Interviewer: The target is a GAF domain-containing protein from Peptostreptococcus: MFDIKIFDGLSTEEKYASMVMAIRGLVDTDDSVVSKLANASALINAIVGRMNWCGFYLDNGKQLELGPFQGMPACTKINYESGVCGKSFSIKKTLRVDNVHNFEGHIACDAASNSELVIPIIKDGVCKGVLDMDSAEFSRFGELEEKYIGECVKIIEAHVF

The starting nanobody, numbered sequentially along its chain, is: QVQLQESGGGLVQAGGSLRLSCAASGNSIRNYYVGWYRQAPGKERELVASIFAQGYPGYADSVKGRFTISRDNAKNTVYLQMNSLKPEDTAVYYCAAQEEGGDTIRIGREETYDYWGQGTQVTVSS

Designer: Every structure and binding effect here is computed, and none is measured.

Interviewer: How would you describe the impact of the binder mutations Pro57Gln and Asp103Trp?

Designer: Negative, the predictions say, so the starting design remains the parent, the best design so far. In CDR2, Pro57 grazes target Lys87, and glutamine only brushes that residue and Glu104. In CDR3, position 103 keeps its backbone hydrogen bond to target Thr94. Elsewhere, target Glu104 loses its contacts with binder Leu47 and Ser50 and forms a salt bridge with binder Lys64. That may be a poor trade, though neither mutation can be blamed alone.

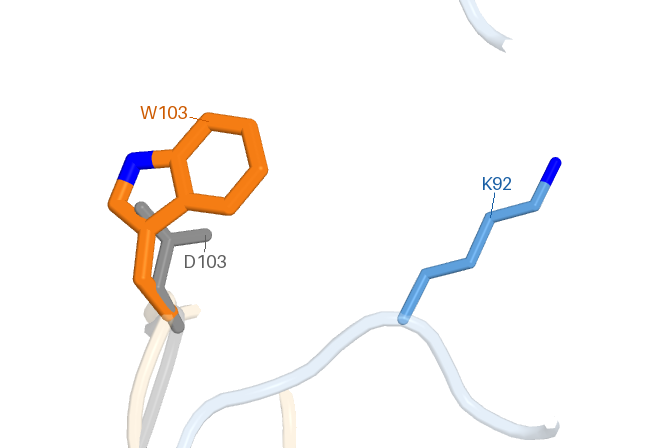
Asp103Trp beside target Lys92, with the old side chain gray, the new one orange and the target blue. Each close-up shows one of several predicted models, with close polar atoms joined by dashes; the text counts only contacts that most of the models share.

Interviewer: Following Ser50Arg and Tyr59Phe, how does the binder compare with the parent?

Designer: It is predicted to bind far worse. In the parent's CDR2, Ser50 hydrogen-bonds to target Glu104, while the backbone of Tyr59 bonds to target Glu104 and Gly105. The variant cannot be placed reliably on the target. Arginine might seem a good partner for glutamate, but it may be too long for a space that suits serine. The loss of the tyrosine hydroxyl could also contribute.

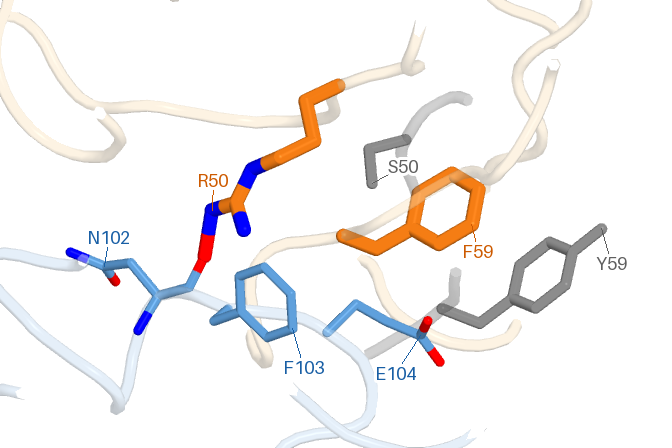
Ser50Arg and Tyr59Phe with target Asn102, Phe103 and Glu104.

Interviewer: My colleague thinks the Gly108Leu variant binds more poorly than the parent. Is that true?

Designer: Yes, predicted binding is much poorer. Gly108 in CDR3 makes a backbone hydrogen bond to target Asn102, and with leucine no dependable binding arrangement emerges. Glycine permits close approaches and unusual backbone angles, either of which this loop may need.

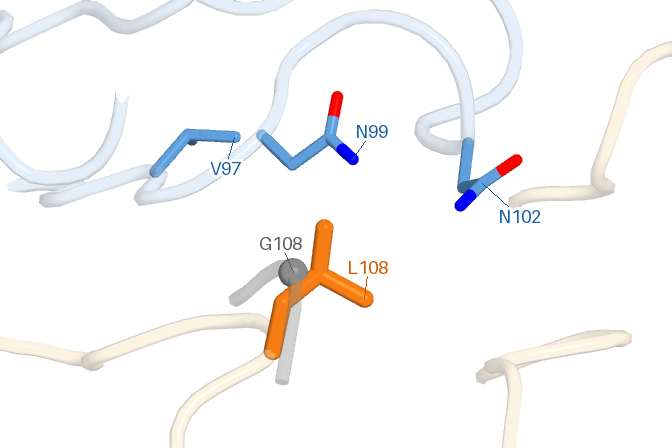
Gly108Leu with target Val97, Asn99 and Asn102.

Interviewer: Would you classify Ile107His as enhancing, neutral or detrimental?

Designer: Strongly detrimental to predicted affinity. Ile107 in CDR3 pairs its backbone with those of target Arg96 and Asp98, and rests against target Phe103. The histidine variant's position is uncertain, but I suspect a polar ring is a poor substitute for hydrocarbon against that phenylalanine.

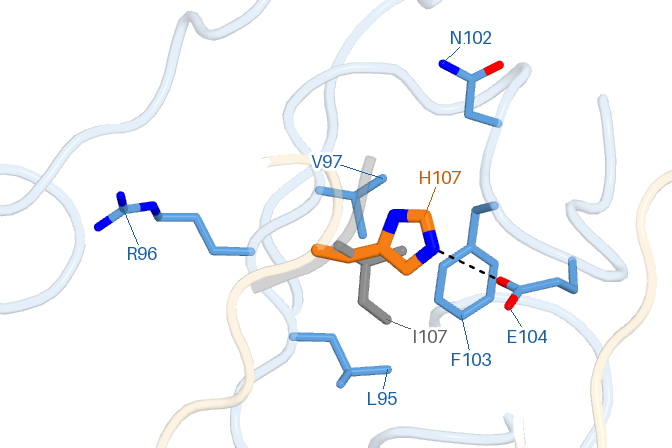
Ile107His with target Leu95, Arg96, Val97 and Phe103.

Interviewer: What impact does Gly58Tyr have on binding?

Designer: A large negative one is expected. Gly58 in CDR2 only skims target Lys87 and Glu104, and the tyrosine variant has no trustworthy placement. A residue with little contact does not necessarily have free space beside it, and a ring here may crowd the interface or distort the binder.

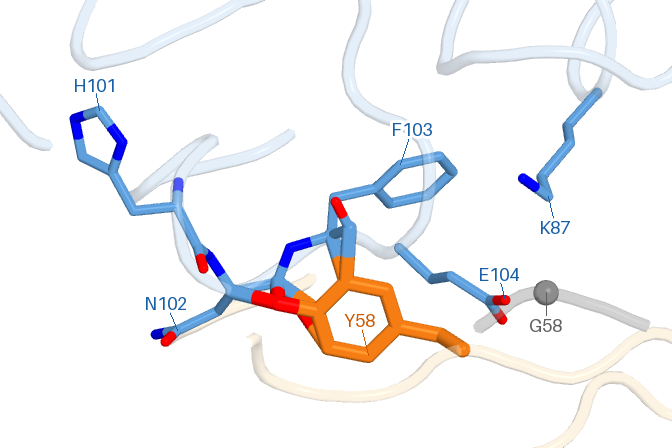
Gly58Tyr with target Lys87, Phe103 and Glu104.

Interviewer: With Ile105Trp, how does the binder compare with the parent?

Designer: Its computed binding is far worse. Ile105 in CDR3 lies against target Lys93 and Leu95, while its backbone pairs with target Thr94 and Arg96 like a neighbouring beta strand. Tryptophan leaves the complex poorly defined, perhaps because its bulk pushes those backbones apart.

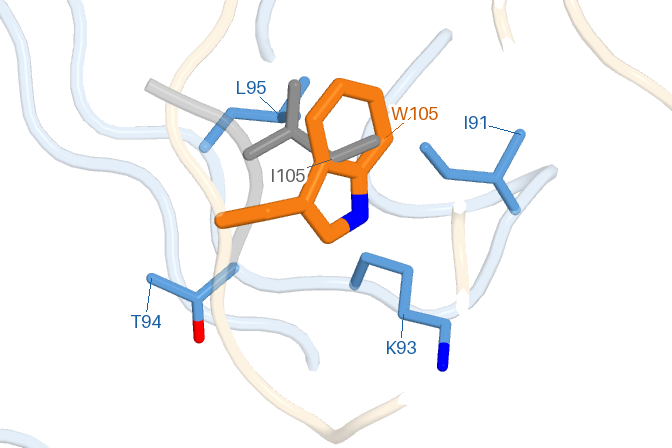
Ile105Trp with target Ile91, Lys93, Thr94 and Leu95.

Interviewer: My colleague expects Ile107Tyr with Gly108Ser to weaken binding. Do you agree?

Designer: Yes, the predicted loss is large. In the parent, these positions contact target Arg96, Asp98, Asn102 and Phe103, but the variant's contacts cannot be read with confidence. Both side chains grow, so crowding is plausible, although their effects cannot be separated.

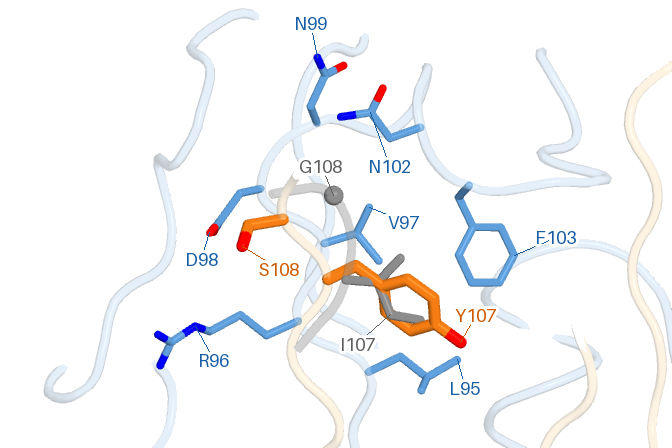
Ile107Tyr and Gly108Ser with target Arg96, Asp98, Asn102 and Phe103.

Interviewer: Is Arg30Ser with Asp103Asn enhancing, neutral or detrimental?

Designer: Enhancing, by prediction, and this variant becomes the parent. Position 30 in CDR1 has no lasting contact with the target before or after, and Asn103 keeps the aspartate's backbone bond to target Thr94. Each mutation removes a charge, but the contacts do not explain the gain or show which is responsible.

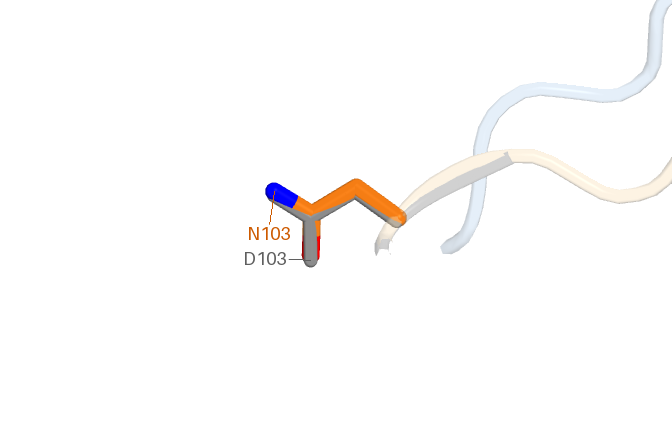
Asp103Asn, with no target residue near enough to be drawn.

Interviewer: How would you describe the impact of Tyr56Gly?

Designer: Sharply negative for modelled binding. Tyr56 in CDR2 covers target Glu81, Ser90 and Ile91. Glycine makes a backbone hydrogen bond to target Lys87 but gives up that packing, and binder Gln54 also loses touch with target Ile91. The target helix seems to need a side chain lying against it.

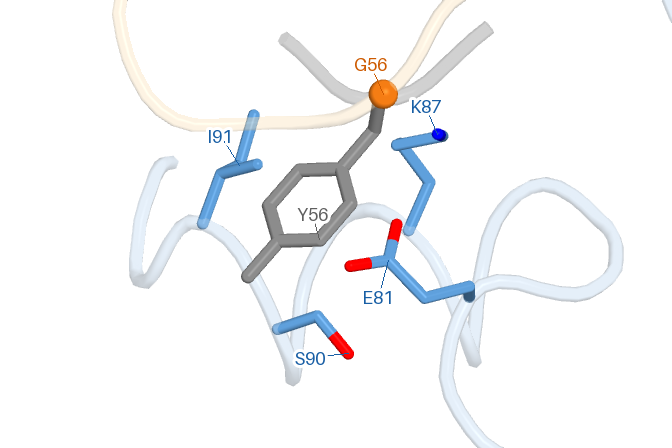
Tyr56Gly with target Glu81, Lys87, Ser90 and Ile91.

Interviewer: Following Tyr56Leu, how does the binder compare with the parent?

Designer: It is predicted to bind better, so Leu56 is carried forward. Leucine keeps the contacts with target Glu81 and Ile91 and exchanges Ser90 for Lys87, although binder Phe52 loses its own contact with that lysine. A compact, branched hydrocarbon may fit the target's isoleucine and the nonpolar stem of its lysine better than a flat ring does.

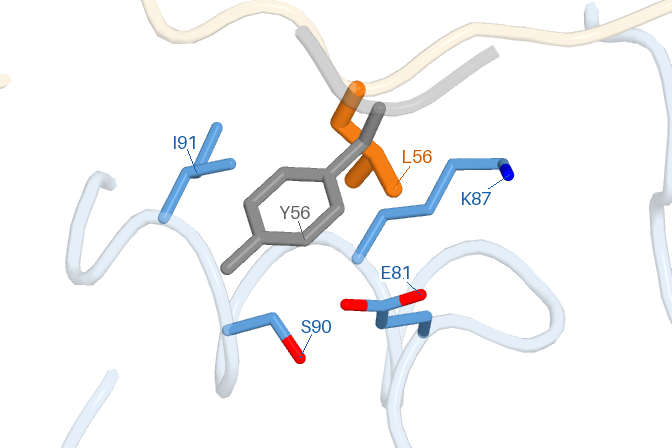
Tyr56Leu with target Glu81, Lys87, Ser90 and Ile91.

Interviewer: Is my colleague right that the Phe52Asn variant binds more poorly than the parent?

Designer: Yes, far more poorly in the predictions. Phe52 in CDR2 sits on target Ile91 and Leu95, a hydrophobic patch spanning helix and strand. With asparagine, no convincing complex forms. It is probably too small and polar to cover that surface.

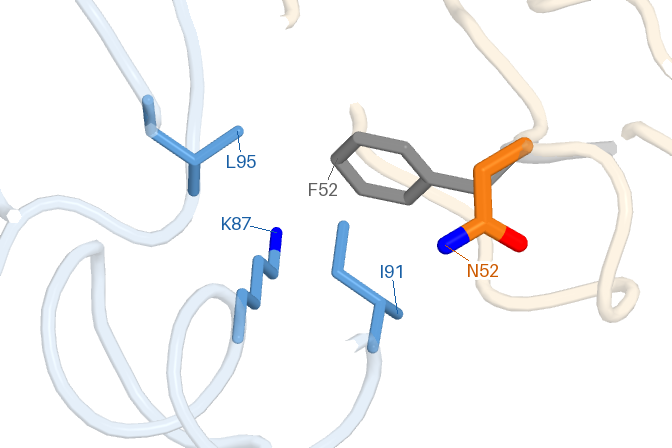
Phe52Asn with target Lys87, Ile91 and Leu95.

Interviewer: How would you classify Leu56Arg together with Gly108Asn?

Designer: As highly detrimental to computed affinity. Arg56 forms a salt bridge with target Glu81 but loses leucine's packing against target Lys87 and Ile91. Asn108 presses on target Asp98 and Asn99, which glycine only brushes, and hydrogen-bonds to the latter's backbone. Binder Arg106 also gains a salt bridge to target Glu146. These polar contacts must compete with water, and may not repay lost hydrophobic packing or possible strain at 108. Either mutation could dominate.

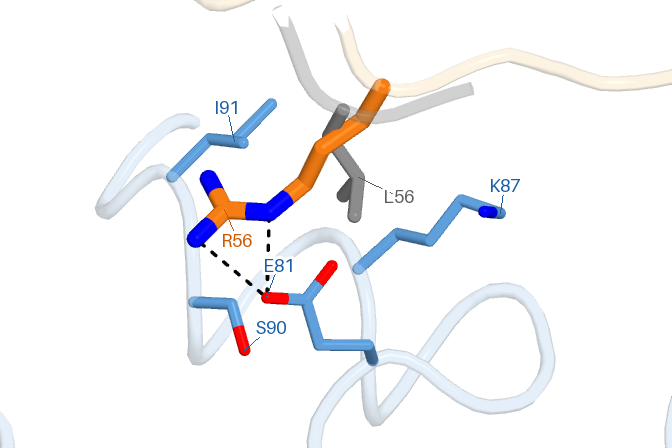
Leu56Arg with target Glu81, Lys87, Ser90 and Ile91.

Interviewer: What is the impact of Ile107Leu?

Designer: Positive, according to the predictions, and it joins the parent. Leucine preserves the backbone bonds to target Arg96 and Asp98 and the contact with target Phe103, while also reaching target Val97. Binder Phe52 regains its contact with target Lys87. Moving the side chain's branch one carbon outward apparently improves the fit without adding volume.

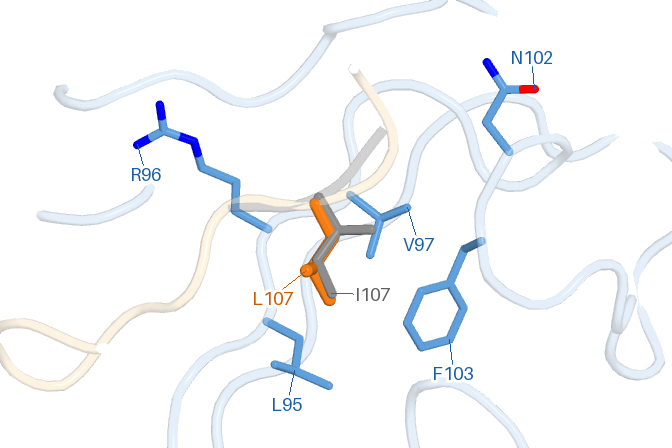
Ile107Leu with target Leu95, Arg96, Val97 and Phe103.

Interviewer: After Asn103Tyr, how does the binder compare with the parent?

Designer: It is expected to bind comparably, so Asn103 stays. The backbone bond to target Thr94 persists. Binder Gly101 gains a backbone hydrogen bond to target Lys93, while binder Leu107 slips off target Val97. Position 103 contacts the target through its main chain, which may be why it accommodates a ring.

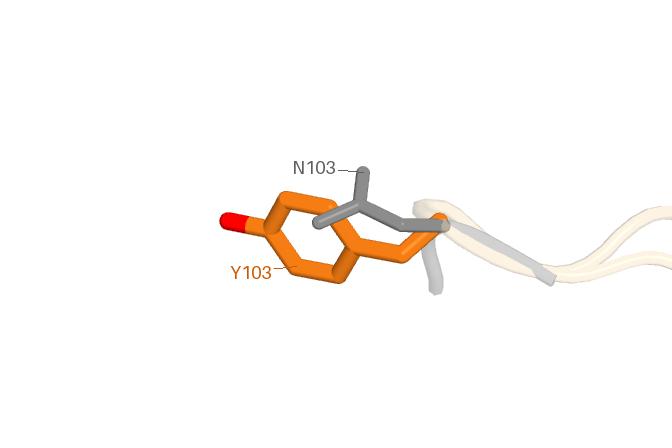
Asn103Tyr, with no target residue close enough to appear.

Interviewer: My colleague thinks Arg109Met weakens binding. What is your opinion?

Designer: No, predicted binding is about the same, and the parent keeps arginine. Both side chains at this CDR3 position lean on target Asp98. The positive charge therefore seems dispensable, despite its acidic neighbour.

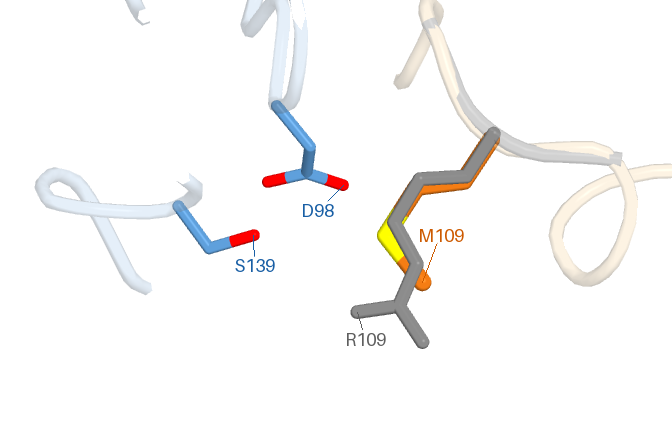
Arg109Met with target Asp98 and Ser139.

Interviewer: Is Tyr33Ile enhancing, neutral or detrimental?

Designer: Detrimental to modelled binding. Tyr33 in CDR1 lightly touches target Phe103 and Glu104, whereas isoleucine makes no consistent contact. So small a contact explains the result only in part, and the ring may also support the binder's neighbouring loops.

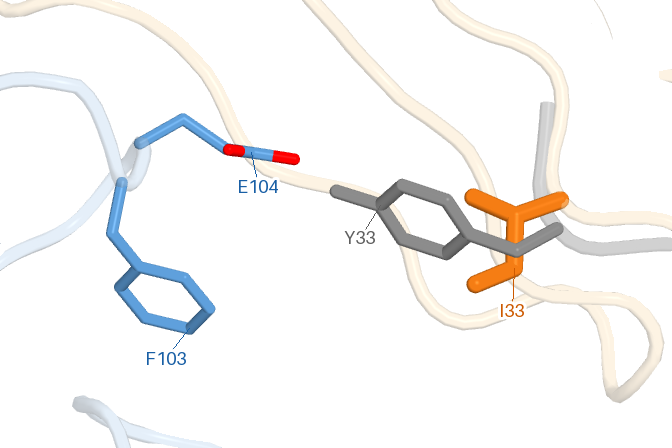
Tyr33Ile with target Phe103 and Glu104.

Interviewer: How would you describe the impact of Leu56Tyr with Ile105Phe?

Designer: Strongly negative in the predictions, so neither is kept. Tyr56 again touches target Ser90 in place of Lys87. Phe105 retains the backbone pairing and the contact with target Leu95, but loses target Lys93. Binder Leu107 also loses target Val97, though binder Phe52 gains target Phe103. Restoring tyrosine undoes an earlier gain, and a ring at 105 may fit poorly, as the tryptophan variant suggests, but the share of each is unknown.

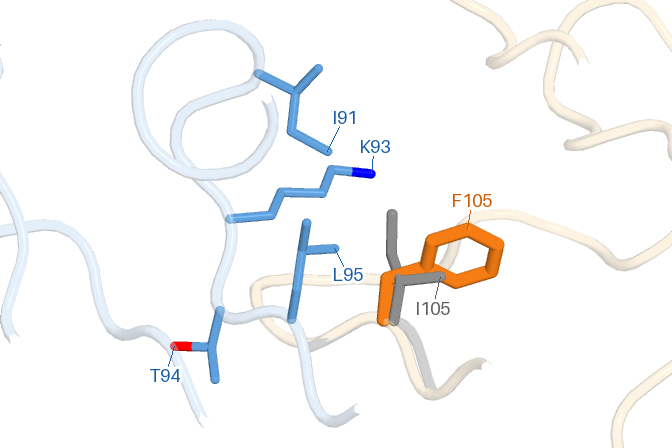
Ile105Phe with target Ile91, Lys93, Thr94 and Leu95.

Interviewer: Which design is best overall?

Designer: The one carrying Arg30Ser, Tyr56Leu, Asp103Asn and Ile107Leu. It is predicted to bind far better than the start, with a confidently modelled interface. Its sequence is: QVQLQESGGGLVQAGGSLRLSCAASGNSISNYYVGWYRQAPGKERELVASIFAQGLPGYADSVKGRFTISRDNAKNTVYLQMNSLKPEDTAVYYCAAQEEGGNTIRLGREETYDYWGQGTQVTVSS

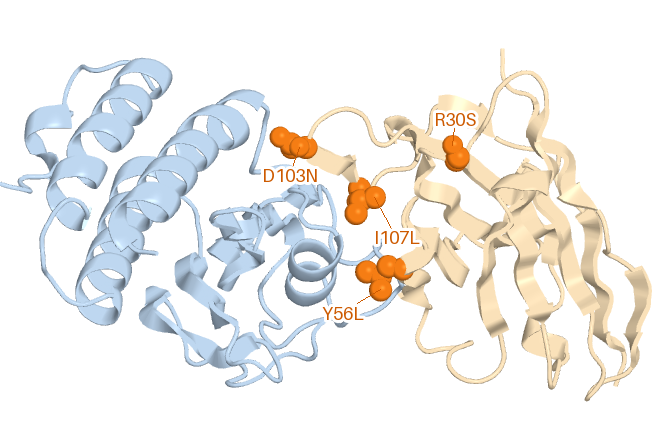
The whole final complex, with the target pale blue, the binder pale orange and the side chains that differ from the start as orange spheres.

Interviewer: What does this target want from a binder?

Designer: The predictions favor a CDR3 that runs along the target's strand, with the backbones of binder positions 103, 105 and 107 bonded to target Thr94, Arg96 and Asp98. Branched hydrocarbons suit this stretch: isoleucine at 105 against target Lys93 and Leu95, and leucine at 107 against target Val97 and Phe103. In CDR2, they favor Phe52 and Leu56 covering the surface around target Lys87 and Ile91. They also support keeping binder Tyr33 and, less conclusively, Ser50 with its hydrogen bond to target Glu104. Binder positions 103 and 109 appear more forgiving.

On the binder, the predictions argue against rings at 105 or 107, bulky replacements for Gly58 or Gly108, and stripping hydrophobic side chains from 52 or 56. They favor snug nonpolar packing beside an intact backbone pairing, and added salt bridges do not necessarily make up for disturbing that fit.